# Side-chain swaps in a nanobody designed against AerA

The target was AerA, from Streptomycetaceae.

Target sequence: MDNEVRHSVTRIWEDVLRLDDLAAGDNFFELGGHSLSASQVISRIRDSLQVEVSLAAFFEYPTIAELAHFVARQRALAHADGPRREKGEG

Starting nanobody, numbered sequentially along the chain: EVQLVESGGGLVQPGRSLTLSCAASGFTETITIMGWYRQAPGKQRELVAAIRGGNKLYADSVKGRFTISRDNAKNSIYLQMNSLRPEDTALYYCAARTSIGGLSYIYWGQGTQVTVSS

Computed backbone of the complex, before any changes:
Amino acid sequence: MDNEVRHSVTRIWEDVLRLDDLAAGDNFFELGGHSLSASQVISRIRDSLQVEVSLAAFFEYPTIAELAHFVARQRALAHADGPRREKGEG
Amino acid sequence: EVQLVESGGGLVQPGRSLTLSCAASGFTETITIMGWYRQAPGKQRELVAAIRGGNKLYADSVKGRFTISRDNAKNSIYLQMNSLRPEDTALYYCAARTSIGGLSYIYWGQGTQVTVSS
């Protein structure tokens, strides 16, 4: 789960920032990230991973590893809430 | 430990400008990112702008009007706020993210009030 999410976040950053071979410790600001690229990352994470990420996440979770961990936690919470069914007692 | 002290808030008319300042003290070499948040009454605190080195982020609502800058010699950041609108009214907080041994912390200032009103 976390490896899948980290892989996805890495790919999104590489595509948006037009870089290759990014590592878990790479920092969004140090890679030349800015408001437009942050917006594109947010949009792609929403589309592919179904997690809403705010701009503040790039202040709080500025590395791939940190952001991916946050996203994975949000996905786990959404799965726990989203598919719930009421039990039928017949 | 890091202490952050904001200044520069006040009451201004729409369309006017203000400059906010934030001075950091303490273990400032551990700071990785600095930024400004704001919180309006009844709303959640939101990031306004952030800076690390020469790289900057801005919230969509302030792009083109606000500019964040940093003076490393003074361990300070600034927020130049132009073309102020009533919706910019908020308590503005300076924030600093630190990193020590893989642990990160966020330190907050006490805030400076900006009120934009006729």
């Amino acid at each position: 789960m976390d490896n899948e999410v980290r892989h996805s976040v890495t790919r999104i950053w590489e595509d948006v920032l037009r870089l290759d071979d990014l590592a878990a410790g790479d920092n969004f600001f140090e890679l030349g990230g800015h408001s437009l690229s942050a917006s594109q990352v947010i949009s792609r994470i929403r589309d592919s991973l179904q997690v809403e990420v705010s701009l503040a996440a790039f202040f709080e979770y500025p590395t791939i590893a940190e952001l991916a961990h946050f996203v994975a936690r949000q996905r786990a919470l959404a799965h726990a809430d989203g598919p719930r069914r009421e039990k039928g007692e017949g | 430990e890091v202490q952050l002290v904001e200044s520069g808030g006040g009451l201004v008319q729409p369309g006017r400008s203000l400059t906010l300042s934030c001075a950091a003290s303490g273990f400032t070499e551990t700071i990785t990112i600095m930024g400004w948040y704001r919180q309006a009454p009844g709303k959640q605190r939101e990031l306004v702008a952030a800076i690390r080195g020469g790289n900057k982020l801005y919230a969509d609502s302030v792009k083109g009007r606000f500019t964040i800058s940093r003076d490393n010699a003074k361990n300070s950041i600034y927020l130049q706020m132009n073309s102020l609108r009533p919706e910019d009214t908020a308590l503005y907080y300076c924030a600093a993210r630190t990193s020590i041994g893989g642990l990160s912390y966020i330190y907050w200032g006490q805030g400076t009030q900006v009120t934009v009103s006729s």

All structures and binding outcomes here were computed, with no measurements behind them.

## Trial 1: Tyr58Lys/Arg97Ile

The starting nanobody was the first template, meaning the best design so far. Its Tyr58 hydrogen-bonded through its backbone to target Ser35. Its Arg97 lay against target Phe59 and Pro62, hydrogen-bonded to the Glu60 backbone and formed a salt bridge with Glu66.

With Tyr58Lys/Arg97Ile, the predicted interaction lost much of its strength. No reliable pose emerged, but isoleucine cannot replace arginine's polar bonds, which may have contributed.

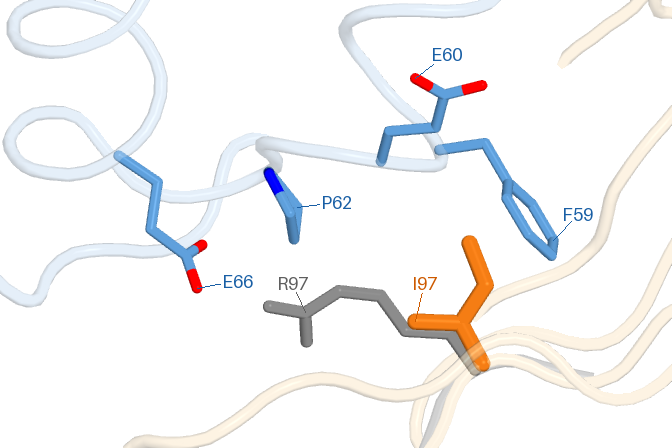
Arg97Ile overlaid on the template's pose near target Phe59, Glu60, Pro62 and Glu66, with the old side chain gray, the new one orange and target residues blue. Each close-up shows one of several predicted models, with close polar atoms joined by dashes; a bond that most other predictions lack is treated as absent in the text.

## Trial 2: Ile33Tyr/Arg97Gly

Ile33Tyr/Arg97Gly enlarged a CDR1 residue touching target Phe29, Phe59 and Pro62, and removed the arginine side chain. These swaps sharply lowered predicted affinity and left the binder's placement uncertain. Tyrosine may have crowded the hydrophobic patch, while glycine offered target Glu66 no charge to pair with.

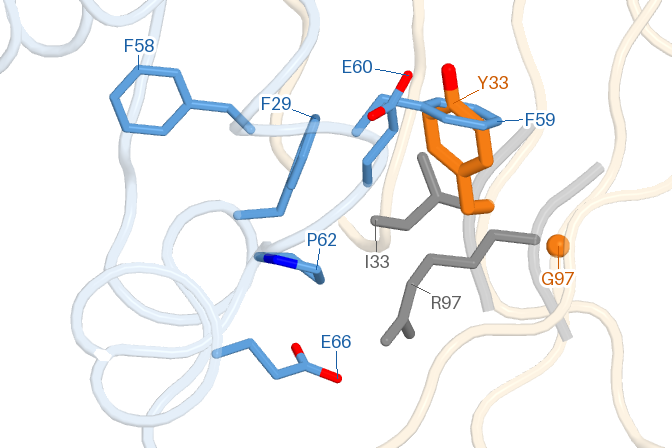
Ile33Tyr/Arg97Gly overlaid on the template's pose, with target Phe29, Phe59, Pro62 and Glu66.

## Trial 3: Ile33Ser/Arg52His

Ile33Ser/Arg52His shrank the same isoleucine and replaced a CDR2 arginine that touched target Phe29 and formed a salt bridge with Glu30. Computed affinity improved, and the variant became the template.

Ser33 touched only target Phe59, while His52 met Phe29 and hydrogen-bonded to Glu30. Binder Ala50 gained contact with Phe59, although Arg97 lost its bond to the Glu60 backbone. Smaller side chains may have let the surfaces fit better, but neither swap was tested alone.

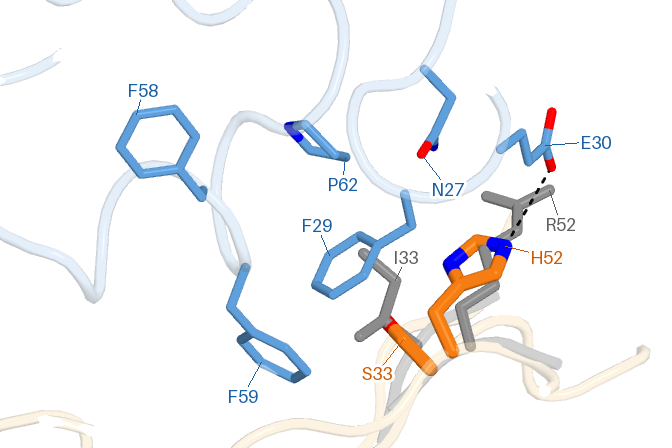
Ile33Ser/Arg52His with target Phe29, Glu30, Phe59 and Pro62.

## Trial 4: Asn55Phe/Arg97Tyr

Binder Asn55 rested on target Phe29 and hydrogen-bonded to its backbone, while Arg97 still paired with target Glu66. For Asn55Phe/Arg97Tyr, the predicted change in binding was a large decrease. There was no dependable pose, though the rings presumably sacrificed both polar links.

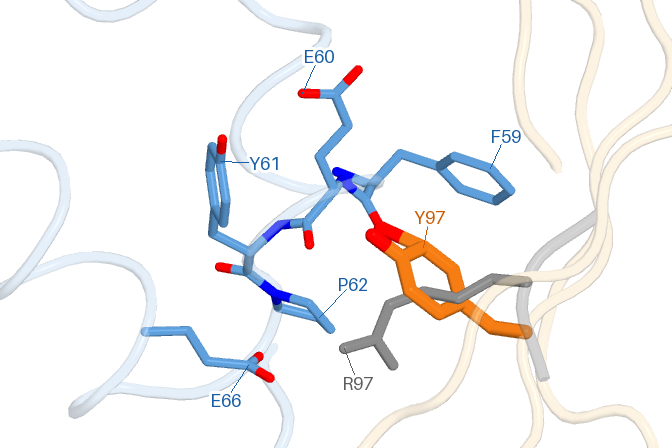
Arg97Tyr with target Phe59, Glu60, Pro62 and Glu66.

## Trial 5: Asn55Val/Ser104Asn

Asn55Val/Ser104Asn removed the amide bonded to target Phe29 and enlarged a CDR3 serine that grazed target Glu66. The variant lost much of its predicted affinity. It could not be placed with confidence, so no contacts explained the loss.

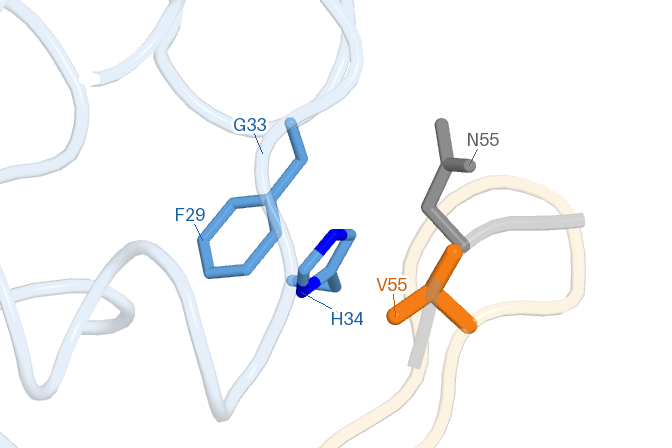
Asn55Val with target Phe29, Gly33 and His34.

## Trial 6: Gly35Ala/Asn55Ile

Gly35Ala/Asn55Ile added a methyl group where glycine skimmed target Phe59, and again replaced the asparagine at target Phe29. The modelled interaction kept about the same strength, and the template stayed.

Ala35 now met Phe59, while binder Leu47 lost that contact. Ile55 lay against Phe29 without a hydrogen bond. That bond therefore seemed dispensable here, perhaps because nonpolar contact compensated.

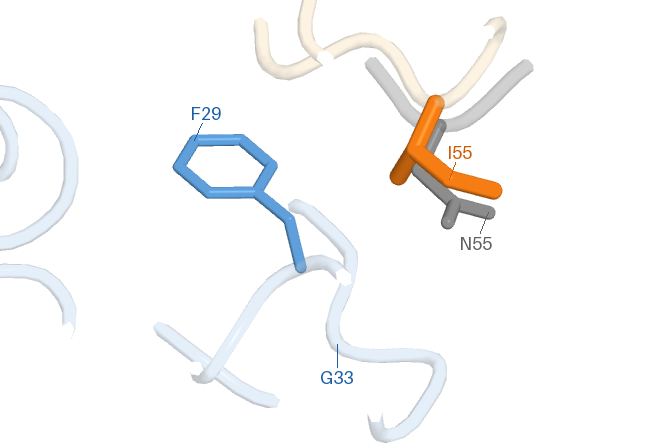
Asn55Ile with target Phe29 and Gly33.

## Trial 7: Thr32Pro/Arg97Lys

Thr32Pro/Arg97Lys changed a threonine with no lasting target contact and the arginine paired with target Glu66. Introducing these swaps left predicted affinity about level, and they were not carried forward.

Pro32 stayed off the interface, and binder Leu57 lost contact with target Leu55. Lys97 touched target Phe59, Glu60 and Pro62 and kept the salt bridge, suggesting that a long, positive side chain mattered more than arginine itself.

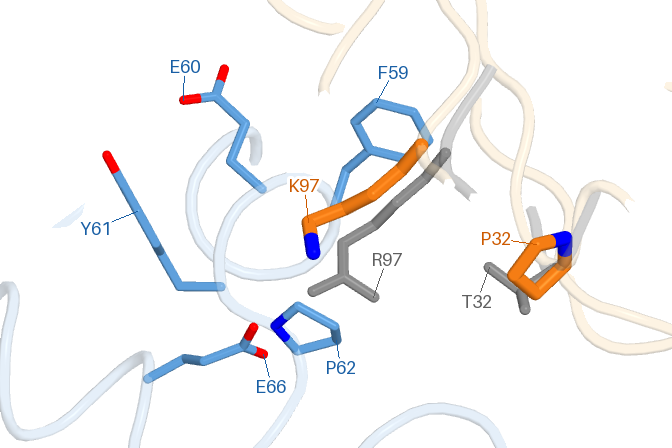
Thr32Pro/Arg97Lys with target Phe59, Glu60, Pro62 and Glu66.

## Trial 8: Ser33Met/His52Arg

Ser33Met/His52Arg lengthened the residue touching target Phe59 and restored arginine where histidine bonded to target Glu30. In silico, affinity declined steeply, with no trustworthy pose. Both side chains were longer, consistent with this region preferring compact residues.

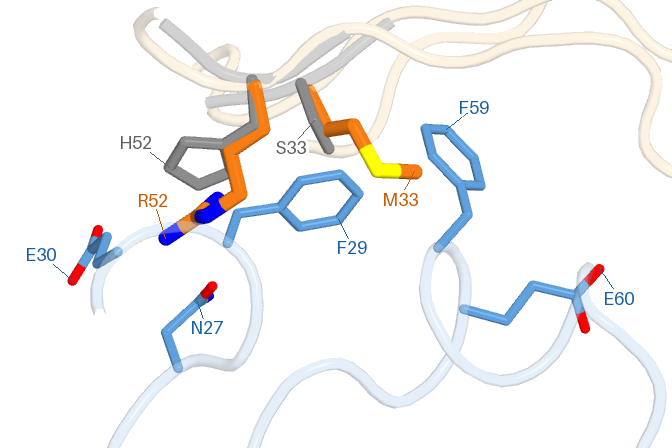
Ser33Met/His52Arg overlaid on the template's pose, with target Phe29, Glu30 and Phe59.

## Trial 9: Met34Tyr/Gly35Asn

Met34Tyr/Gly35Asn replaced two CDR1 residues that only brushed target Phe59. The result was a large drop in predicted binding. The binder adopted a different pose, with Asn35 hydrogen-bonded to the Phe59 backbone and Tyr34 making no consistent contact. The added bulk may not have fitted the original arrangement.

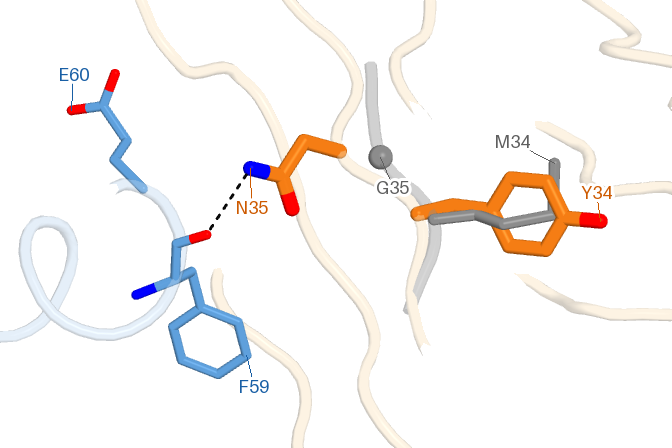
Met34Tyr/Gly35Asn near target Phe59 and Glu60, with the template overlaid on the variant's pose.

## Trial 10: Leu57Ile/Ser104Met

Binder Leu57 lay against target Phe29, His34, Ser35 and Leu55, and binder Ser104 just reached Glu66. The Leu57Ile/Ser104Met variant lost a great deal of predicted affinity. Both new residues kept their predecessors' partners, so the contacts did not explain the result.

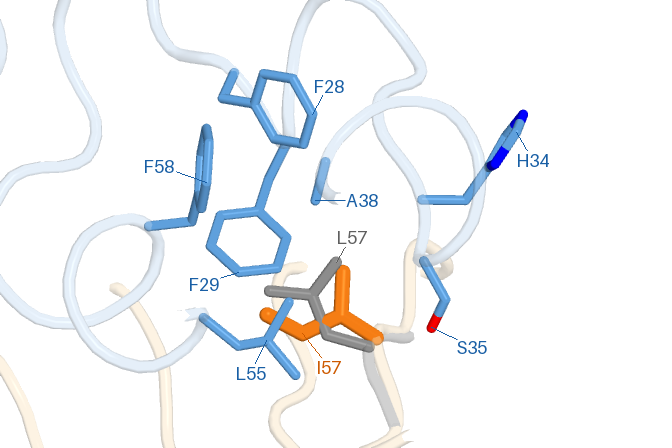
Leu57Ile with target Phe29, His34, Ser35 and Leu55.

## Trial 11: Thr28Ile/Gly54Glu

Thr28Ile/Gly54Glu altered residues in CDR1 and CDR2, neither in sustained contact with AerA. The predicted interaction gained strength, and both swaps entered the template. Neither new residue engaged the target steadily, leaving the gain unexplained.

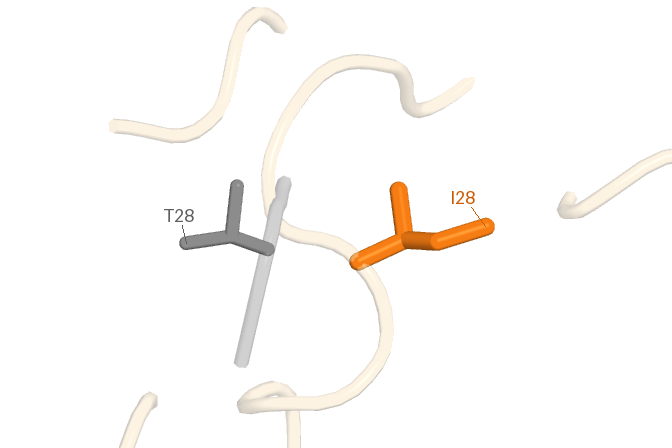
Thr28Ile, with the template overlaid on the variant's pose and no target residue near enough to draw.

## Trial 12: Leu57Phe/Ile106His

In this template, Leu57 touched target Phe29 and His34, and Ile106 touched target Phe59 and Glu60. Introducing Leu57Phe/Ile106His greatly lowered expected affinity.

The pose moved: Phe57 sat on target Leu55, Ala56 and Phe59, and His106 only grazed Glu60 and Glu66. Despite new contacts elsewhere, binder Ser33 and Tyr37 both lost Phe59. The larger ring at position 57 may have displaced them by favoring another patch.

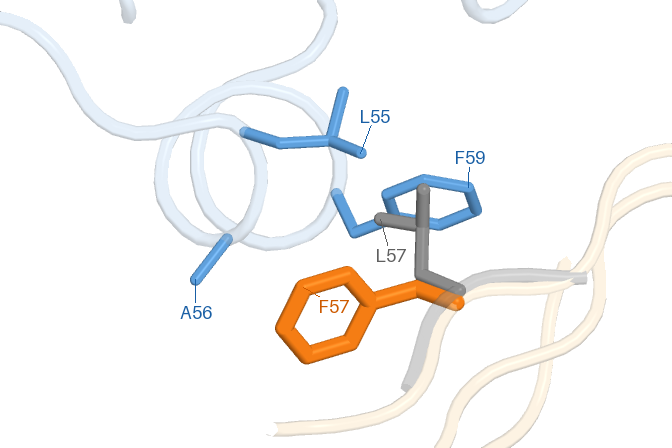
Leu57Phe near target Leu55, Ala56 and Phe59, with the template overlaid on the variant's pose.

## Trial 13: Ser99Val/Ser104Ala

Ser99Val/Ser104Ala replaced two CDR3 serines, the first without a regular target partner and the second at the fringe of target Glu66. Computed affinity improved, making this the new template.

Val99 and Ala104 remained just as peripheral, but binder Ala50 gained contact with target Phe29. The benefit may have been indirect, through a small adjustment of the loop.

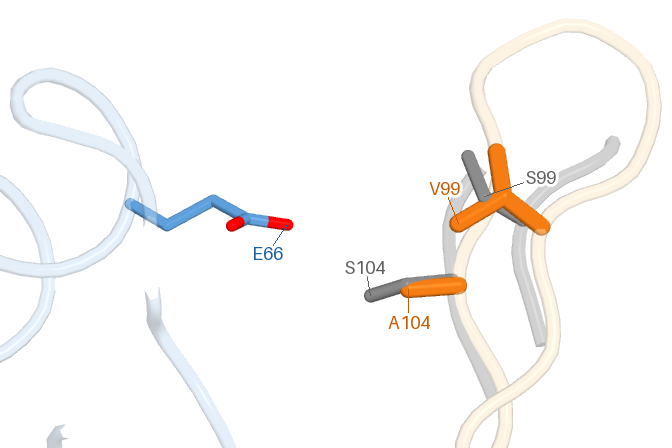
Ser99Val/Ser104Ala with target Glu66.

## Trial 14: Ser33Gly/Ile106Glu

Ser33Gly/Ile106Glu changed two residues resting on target Phe59, the isoleucine also touching Glu60. The predicted effect on binding was a large decrease.

Gly33 hardly reached Phe59, and Glu106 put a negative charge beside target Glu60. Binder Ala50 lost target Phe29, and Arg97 lost its bond to the Glu60 backbone, which the template had regained. Charge repulsion and poorer packing were plausible causes.

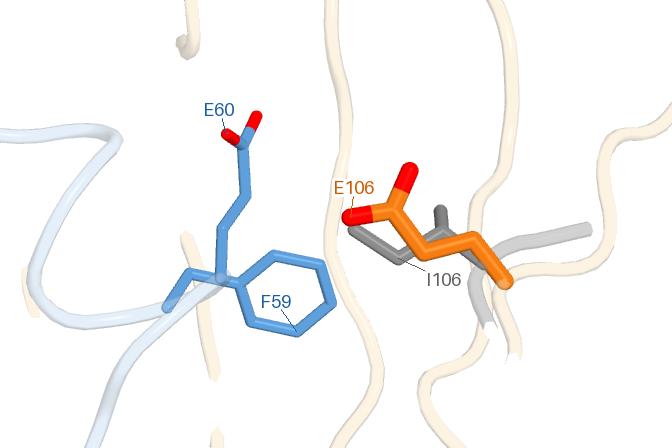
Ile106Glu with target Phe59 and Glu60.

## Trial 15: Ile28Thr/His52Lys

Ile28Thr/His52Lys reverted a residue outside the interface and replaced the histidine touching target Phe29 and Glu30. The variant lost predicted affinity heavily and had no reliable pose. Lysine complements glutamate in charge, but may have lacked the ring's fit against Phe29. The reversion could also have contributed.

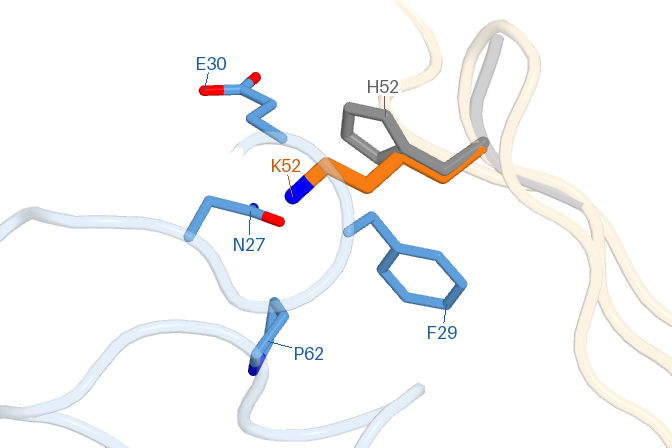
His52Lys overlaid on the template's pose, with target Asn27, Phe29 and Glu30.

## Trial 16: Gly35Tyr/Arg97His

Gly35Tyr/Arg97His put rings in place of the glycine near target Phe59 and the arginine paired with target Glu66. The modelled interaction became far weaker.

In a shifted pose, Tyr35 touched target Phe59 and Glu60 and hydrogen-bonded to the Phe59 backbone. His97 met Pro62 and hydrogen-bonded to Glu66 without a salt bridge. Binder Ser33 and Tyr37 again lost Phe59, possibly pushed away by the bulky Tyr35.

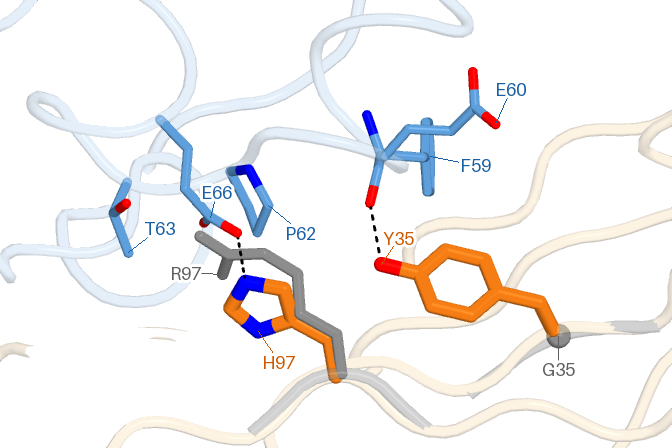
Gly35Tyr/Arg97His near target Phe59, Glu60, Pro62 and Glu66, with the template overlaid on the variant's pose.

## Trial 17: Leu57Phe/Tyr58Glu

Leu57Phe/Tyr58Glu replaced the leucine against target Phe29 and His34 and the tyrosine whose backbone bonded to target Ser35. The pair lowered predicted affinity sharply.

Phe57 again moved to target Leu55, Ala56 and Phe59, Glu58 had no stable partner, and binder Ser33 and Tyr37 lost Phe59. A similar shift with two different companion swaps pointed toward Leu57Phe, without isolating it.

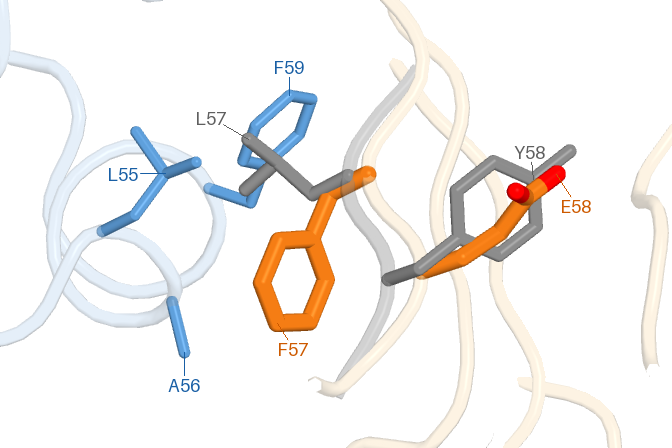
Leu57Phe/Tyr58Glu near target Leu55, Ala56 and Phe59, with the template overlaid on the variant's pose.

## The final design

The overall best came from trial 13 and carried Thr28Ile/Ile33Ser/Arg52His/Gly54Glu/Ser99Val/Ser104Ala. Its predicted binding was far better than the starting nanobody's, and its interface was modelled with confidence.

Final sequence: EVQLVESGGGLVQPGRSLTLSCAASGFIETITSMGWYRQAPGKQRELVAAIHGENKLYADSVKGRFTISRDNAKNSIYLQMNSLRPEDTALYYCAARTVIGGLAYIYWGQGTQVTVSS

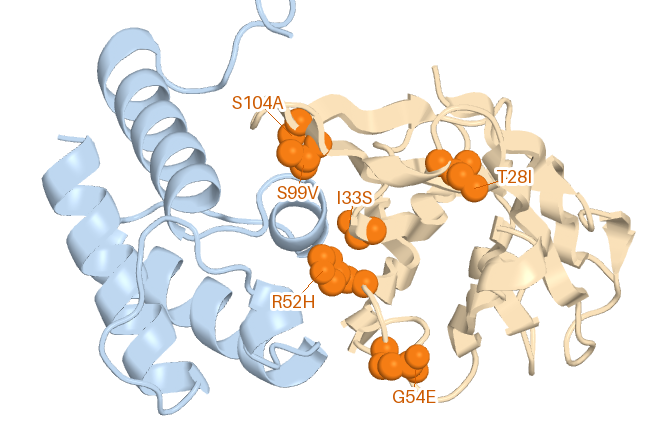
The final complex, with AerA pale blue, the binder pale orange and side chains that differ from the start as orange spheres.

## What AerA wants from a binder

The predictions favored close packing around two target rings. Phe59 was surrounded by binder Ser33, Tyr37, Leu47, Ala50, Ala95, Arg97 and Ile106, and Phe29 by binder Ala50, His52, Asn55 and Leu57. Polar links bordered this core: binder His52 to target Glu30, Tyr37 to Glu60, Arg97 to Glu66, and the Tyr58 backbone to Ser35.

Because swaps came in pairs, preferences at single binder positions remained inferences. The favored designs had serine at 33, glycine or alanine at 35, histidine at 52, leucine at 57, a long positive side chain at 97 and hydrophobic isoleucine at 106. Position 55 accepted asparagine or, alongside Ala35, isoleucine. At the periphery, Ile28 with Glu54 and Val99 with a small Ala104 helped without making new contacts of their own.

The predictions disfavored designs that lost the charge at 97, added large side chains at 33 or 35, put phenylalanine at 57, charged position 58, or placed an acid at 106 beside target Glu60.